Student: How does a binder cover greasy helical patches while satisfying the charged side chains among them? That is the problem on this helix-turn-helix transcriptional regulator from Enterobacteriaceae.

Target: MTGFELRLWRRGFDWSQERAAEELGISVRSYITYESHEPPRIIALAALALEKKVNGRSDTDFLKWRQEHKLTQTNAAKMLGVSLRCYIDYEKIKAPYFACLAIHALEGANKFLI

Starting nanobody: EVQLVESGGGVVQPGGSLRLSCAASGFTFSNAALYWYRQAAGIERELIASIRIGGRTYYVDSVKGRFTISRDNSENTMYLQMNSLRAEDTGLYYCAAFALTILGPGVVSVETYWGQGTLVTVSS

A model of the two together, with the target as the first chain:
């Protein structure tokens, strides 16, 4: 996903950059940067989750999600587009809102595109 | 392989109507956000309408009230009904889809896919 495509995603909701940042749970400064450059995959996944009107939950159990899909921590990190260290932290401590959104995108599509 | 194929373009007089179709394959259509873009000669491609996964629509001001976007998930097809056509509506019309593709563990793509375009000409 390019920064241009992220802008198209936001424009499809008729949202300002501030509103899109709020819905993703990131700073406006970060969001503006992502539109100018390639966004991380986890942000692209979070954007797709918002297309489904899925709200992120602060109590998302990343360990349970990974085990139900029979993923290693390494492969779960690769699917989200984050470092292994970041993914391990998501299992141990409260993950950021955009990561919780990203999981819902993967759950909704995990079996139908392969 | 992801494919988007537009059809229904042609030549029409001002005030006339056309219905464009976009046939899709290679992804889960019901889980994609869908878009119509147009490109006039010498101008950048512009978004004109979108329809979200949940059915919410968006239109740019220049086409509101004249164009209607719709989707048929059972036929994997998106439509653009264009009424009250004007000379400035002339251009190449593209469909696009924002979709998730999972090819295996650790192999995930989130991209916008594009069709090749269908030409609409509005002339007297």
């Amino acid at each position: 996903m390019t920064g241009f495509e992220l802008r198209l995603w936001r424009r499809g909701f008729d949202w300002s950059q501030e509103r899109a940042a709020e819905e993703l749970g990131i700073s406006v400064r970060s969001y503006i940067t992502y539109e100018s450059h390639e966004p991380p995959r986890i942000i692209a996944l979070a954007a797709l989750a918002l297309e489904k009107k899925v709200n992120g939950r602060s109590d998302t159990d990343f360990l349970k999600w990974r085990q139900e899909h029979k993923l290693t921590q390494t492969n779960a990190a690769k699917m989200l587009g984050v470092s292994l260290r970041c993914y391990i932290d998501y299992e141990k401590i409260k993950a950021p809102y955009f990561a919780c959104l990203a999981i819902h995108a993967l759950e909704g599509a995990n079996k139908f595109l392969i | 392989e992801v494919q988007l194929v537009e059809s229904g373009g042609g030549v029409v007089q001002p005030g006339g109507s056309l219905r464009l179709s976009c046939a899709a394959s290679g992804f889960t259509f019901s889980n994609a956000a869908l878009y119509w873009y147009r490109q006039a000669a010498g101008i950048e491609r512009e978004l004109i309408a979108s329809i979200r996964i949940g059915g919410r629509t968006y239109y740019v001001d220049s086409v509101k009230g004249r164009f209607t976007i719709s989707r048929d998930n059972s036929e994997n097809t998106m439509y653009l009904q264009m009424n009250s056509l004007r000379a400035e509506d002339t251009g190449l019309y593209y469909c696009a889809a924002f979709a998730l593709t999972i090819l295996g563990p650790g192999v995930v793509s989130v991209e916008t896919y594009w069709g090749q375009g269908t030409l609409v000409t509005v002339s007297s």

Tutor: Every structure and outcome here is computed, not measured. Numbering runs sequentially along each chain, without an antibody scheme.

Student: Binder R52 touches target W9, G12 and F13 and salt-bridges E51; binder F98 touches M1, W9, A47 and L48. How does R52->H with F98->L compare with the start?

Tutor: It is predicted to be ahead, so both mutations carry forward. H52 meets target E51 and hydrogen-bonds to L8's backbone; L98 touches target M1 and E5. Smaller side chains may seat better, though neither earns separate credit.

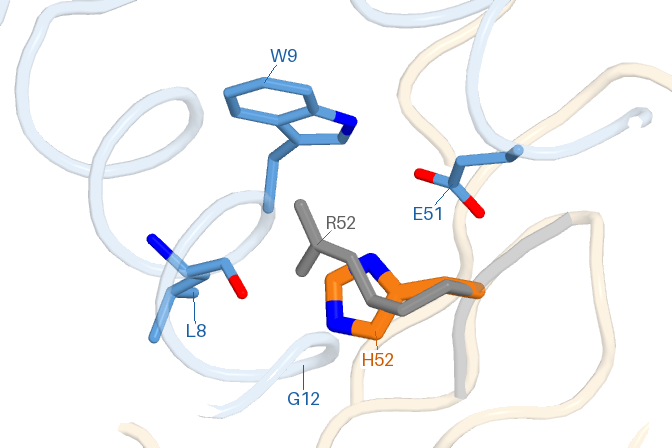
R52->H is overlaid on the new pose, old side chain gray and new orange, with target L8, W9, G12 and E51 blue. Throughout, dashed lines are the polar contacts of just the one model drawn; the text follows the consensus of the predictions, so the two can differ.

Student: Binder I53 touches target L48, E51 and K52, and binder T112 hydrogen-bonds to E5. Is I53->M with T112->H a predicted improvement?

Tutor: No, a step backward. Both keep their neighbors, but hydrogen bonds to target E51 and E5 disappear, which may explain it.

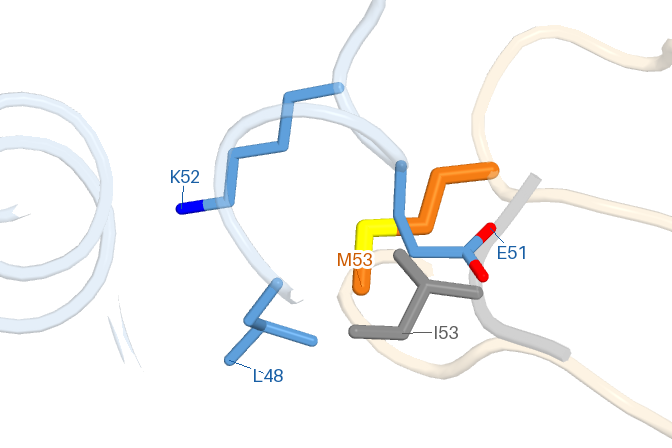
I53->M is shown beside target L48, E51 and K52.

Student: Binder G106 grazes target N75, K78 and M79. Does G106->W, with T112->Y at the E5 contact, weaken binding?

Tutor: No, predicted binding is comparable, and neither is kept. W106 reaches target L71, N75, M79 and I114, while Y112 meets target E5, L8 and W9. Contacts lost elsewhere in CDR3 may offset these gains.

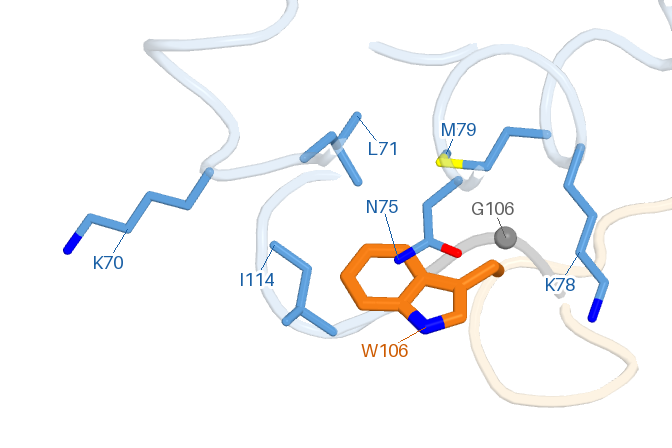
G106->W is shown among target L71, N75, M79 and I114.

Student: Binder N31 hydrogen-bonds to target K52 and G108, and binder H52 to L8. What affinity change is expected from N31->Q with H52->Y?

Tutor: A large decrease. Q31 keeps both bonds, whereas Y52 touches target G12 and E51 but loses L8. That suggests tyrosine fits poorly here.

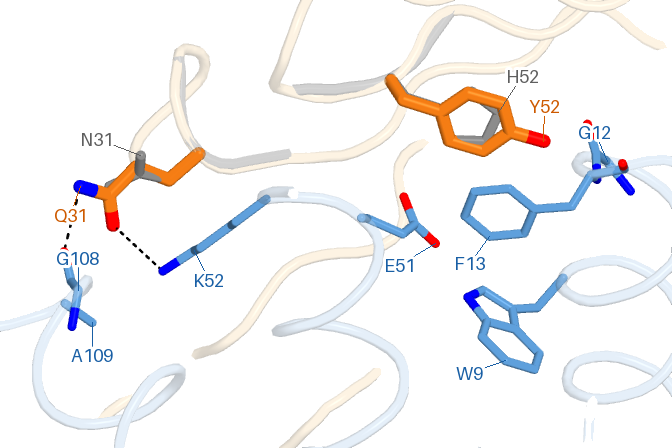
N31->Q and H52->Y are overlaid near target G12, E51, K52 and G108.

Student: Binder T28 brushes target A109, and binder E111 has no steady partner. What do T28->I and E111->S do to binding?

Tutor: Essentially nothing in the prediction, so neither stays. I28 reaches target F112 without evident benefit, and S111 remains unengaged.

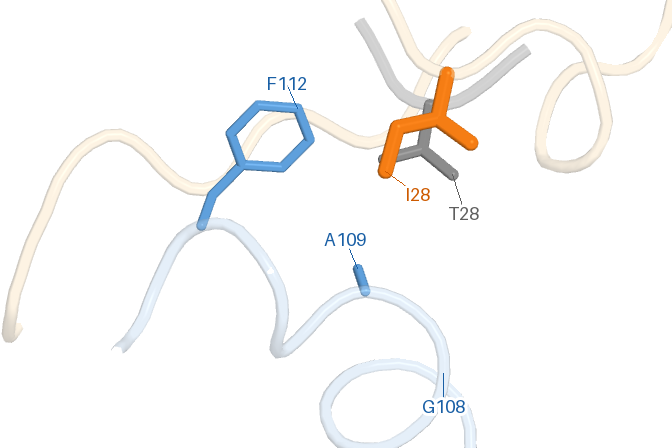
T28->I is shown with target G108, A109 and F112.

Student: Binder Y35 rests against target E5 and L8, and binder Y58 against L8 and R11. Which way does Y35->R with Y58->T shift predicted affinity?

Tutor: Downward. R35 salt-bridges target E51, and T58 hydrogen-bonds to target G12's backbone. These polar links apparently cannot replace aromatic cover over L8.

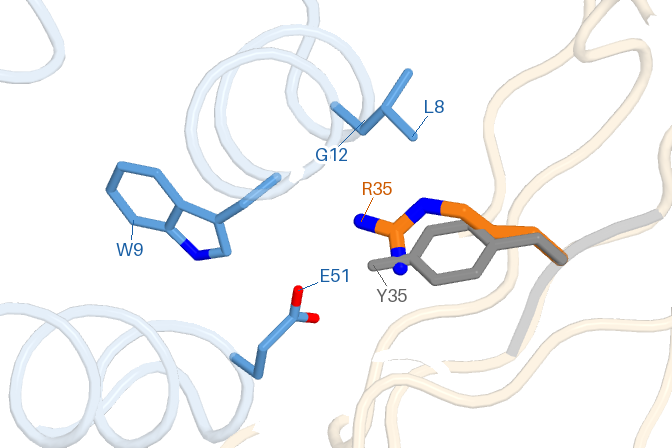
Y35->R is overlaid near target L8, W9, G12 and E51.

Student: Binder P105 touches target N75, and binder V108 nestles against R41, M79 and L106. How does P105->H with V108->E stack up against the best design so far?

Tutor: It is predicted far behind, with no reliable pose to interpret. Burying a charge beside methionine and leucine is one possible cost.

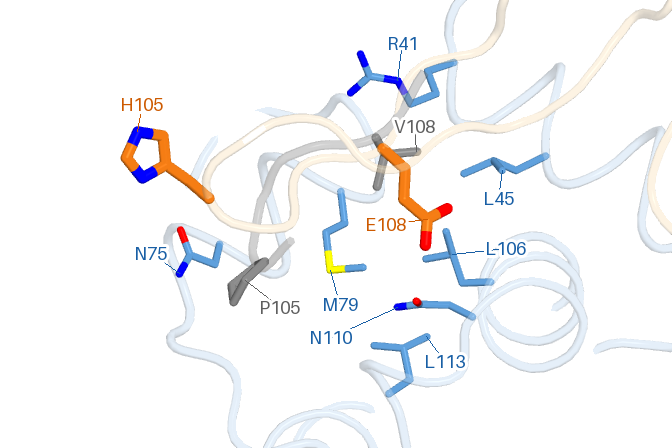
P105->H and V108->E are laid onto the earlier pose near target R41, N75, M79 and L106.

Student: Is the milder V108->I at that patch, with T112->H at the target E5 contact, a predicted improvement?

Tutor: No, a large step backward, and its placement is uncertain. Room at binder position 108 may be tight, but T112->H also appears in an earlier losing mutant.

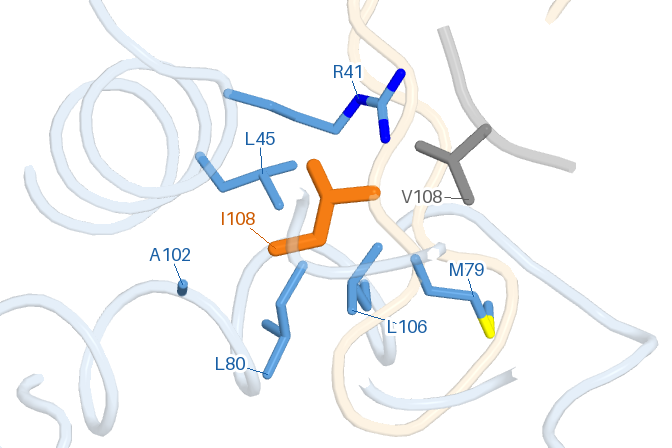
V108->I is laid onto the earlier pose near target R41, L45, M79 and L106.

Student: Binder L100 touches target L45, A105 and A109, while binder T101 has no steady contact. Does L100->I with T101->S bind more poorly?

Tutor: No, it is predicted to bind more strongly and becomes the best design so far. I100 adds target L48 and hydrogen-bonds through its backbone to N110. Binder S101 meets target F112, and binder T28 also bonds to N110. Together the mutations may let the loop settle more snugly.

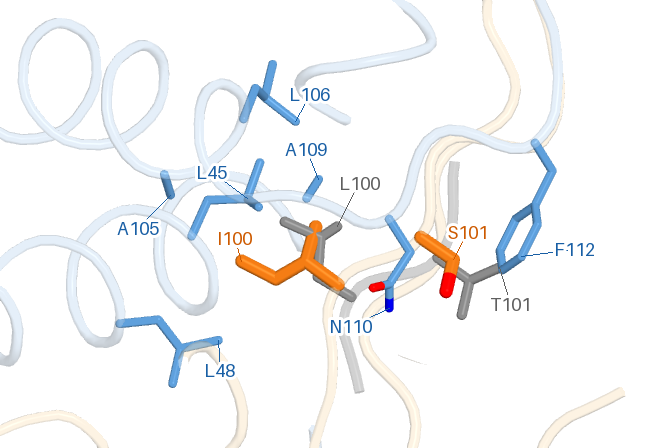
L100->I and T101->S are shown with target L45, L48, N110 and F112.

Student: Binder I102 touches target M79, A109 and K111 and pairs backbones with N110 and F112. What change is expected from I102->H, plus G106->L at the glycine skimming target N75?

Tutor: A large affinity decrease. The pose shifts, L106 touches target N75, and H102 meets target A109 and F112 without the backbone bonds. Losing that anchor plausibly hurts.

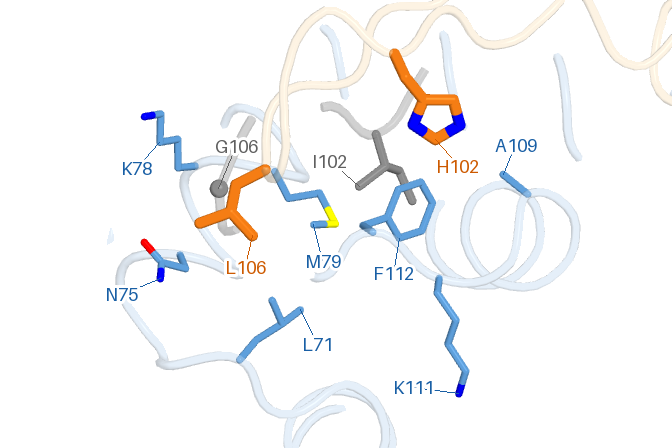
I102->H and G106->L are shown with target N75, M79, A109 and F112.

Student: Binder R56 touches target G12 and F13, near the like-charged K53. Binder V110 touches A44 and L45 and bonds to M1's backbone. What follows from R56->E with V110->L?

Tutor: Predicted binding becomes much weaker, and no dependable pose emerges. Leucine might crowd the helix, outweighing any relief of charge repulsion.

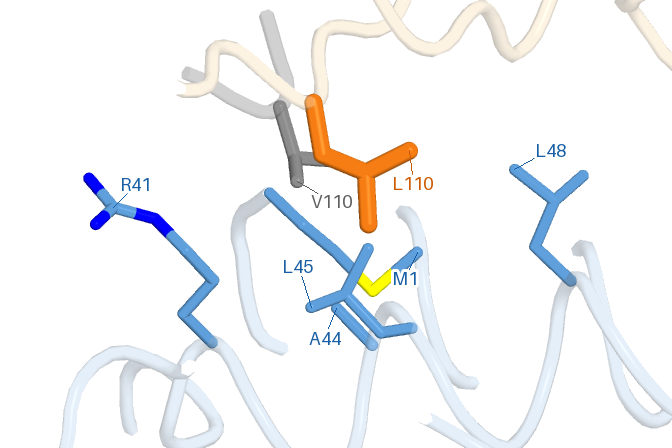
V110->L is shown with target M1, A44 and L45.

Student: Binder I53 hydrogen-bonds through its backbone to target E51, and binder S101 touches F112. Where does I53->H with S101->N move predicted affinity?

Tutor: Sharply downward. H53 touches target E51 and K52 without that bond, N101 disengages, and binder H52 loses target L8. The disturbance seems to spread.

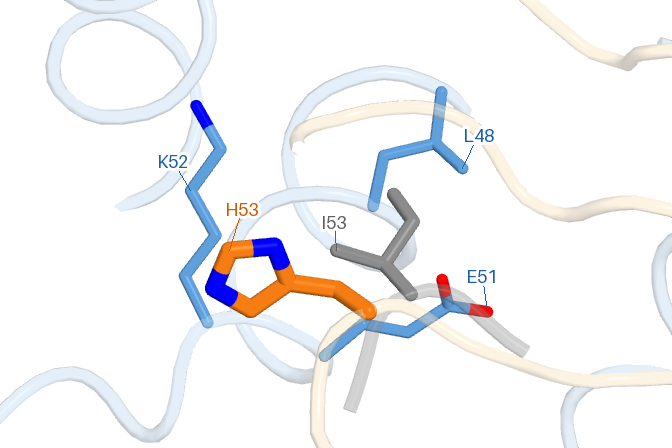
I53->H is shown beside target L48, E51 and K52.

Student: Binder Y35 covers target L8, and binder S101 meets F112. How does Y35->R with S101->D compare?

Tutor: Far behind in predicted binding. R35 only grazes target L8, W9 and E51, and D101 has no stable partner. Charges probably suit these hydrophobic contacts poorly.

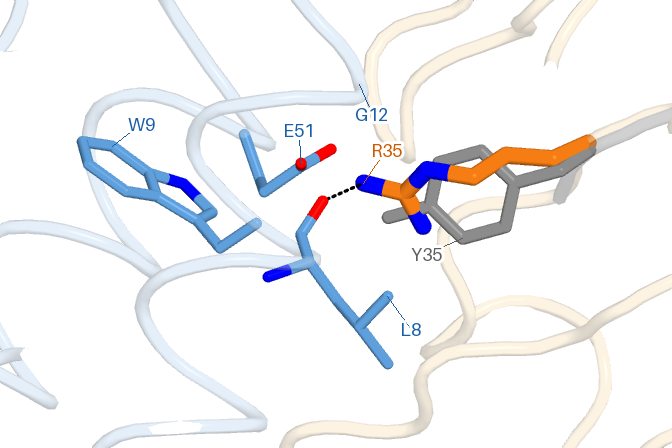
Y35->R is overlaid beside target L8, W9, G12 and E51.

Student: Binder N31 bonds to target G108's backbone, and binder G106 skims N75, K78 and M79. Is N31->D with G106->L a predicted improvement?

Tutor: No, a large step backward. D31 touches target K52 instead, and L106 meets target N75. Both G106->L mutants shift the pose, which casts suspicion on leucine, although the earlier tryptophan argues against bulk alone.

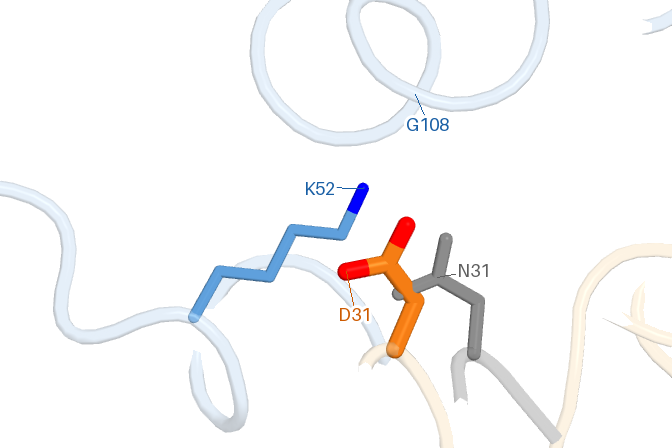
N31->D is shown with target K52 and G108.

Student: Do I53->P, at the target E51 contact, and G106->P, at that same glycine, weaken binding?

Tutor: Yes, in the prediction. P106 touches target N75 and K78. P53 still touches E51 but loses the hydrogen bond, perhaps because proline lacks a backbone NH. Binder T28 also releases target N110.

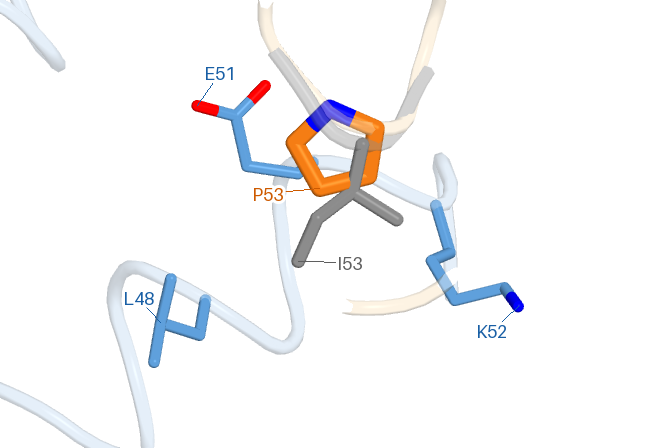
I53->P is shown beside target L48, E51 and K52.

Student: Binder Y58 touches target L8 and R11, and binder L103 touches F112. What affinity change is expected from Y58->V with L103->F?

Tutor: None to speak of, and neither is kept. V58 retains target R11, F103 brushes target I114, and some bonds to target N110 vanish. The contacts do not explain this tolerance.

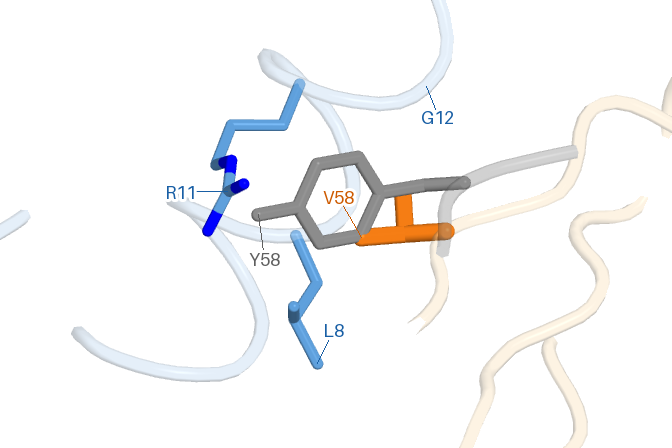
Y58->V is shown with target L8, R11 and G12.

Student: Binder L98 lies against target M1 and E5, and binder S101 against F112. What consequence does L98->V with S101->H have?

Tutor: Computed binding becomes much weaker, with no trustworthy pose. Valine may be too short or histidine too large.

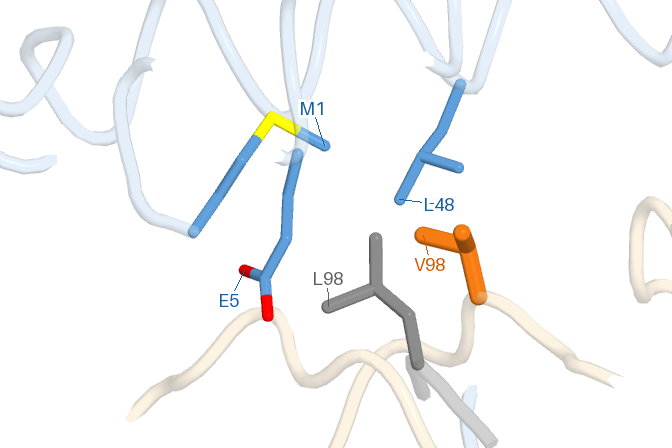
L98->V is shown with target M1, E5 and L48.

Student: Which design is best overall?

Tutor: The one carrying R52->H, F98->L, L100->I and T101->S. It is predicted to be far better than the start, with moderate confidence in its interface.

Final nanobody: EVQLVESGGGVVQPGGSLRLSCAASGFTFSNAALYWYRQAAGIERELIASIHIGGRTYYVDSVKGRFTISRDNSENTMYLQMNSLRAEDTGLYYCAALAISILGPGVVSVETYWGQGTLVTVSS

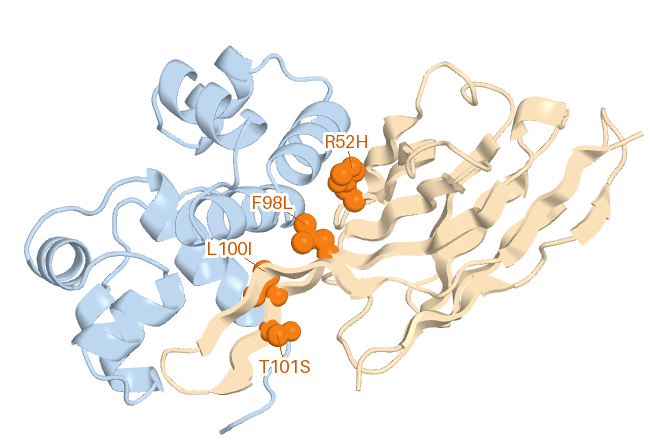
The whole complex shows the target pale blue, the binder pale orange and the mutated side chains as orange spheres.

Student: What does this target want from a binder?

Tutor: The predictions favor closely fitted aliphatic side chains in CDR3: L98 against target M1, I100 against L45 and L48, I102 and V108 against M79, and V110 against A44 and L45. They also favor a small S101 beside target F112, a compact polar H52 between target L8 and E51, and aromatic Y35 over L8. Hydrogen bonds to target E51, G108 and N110 surround that packing, while binder positions 28, 58, 103 and 111 seem more forgiving.

Because the mutations come in pairs, individual preferences remain inferences. With that caution, the predictions argue against charges at binder positions 35, 101 and 108, larger side chains at 101, 108 and 110, leucine at 106, and replacing I53 or I102.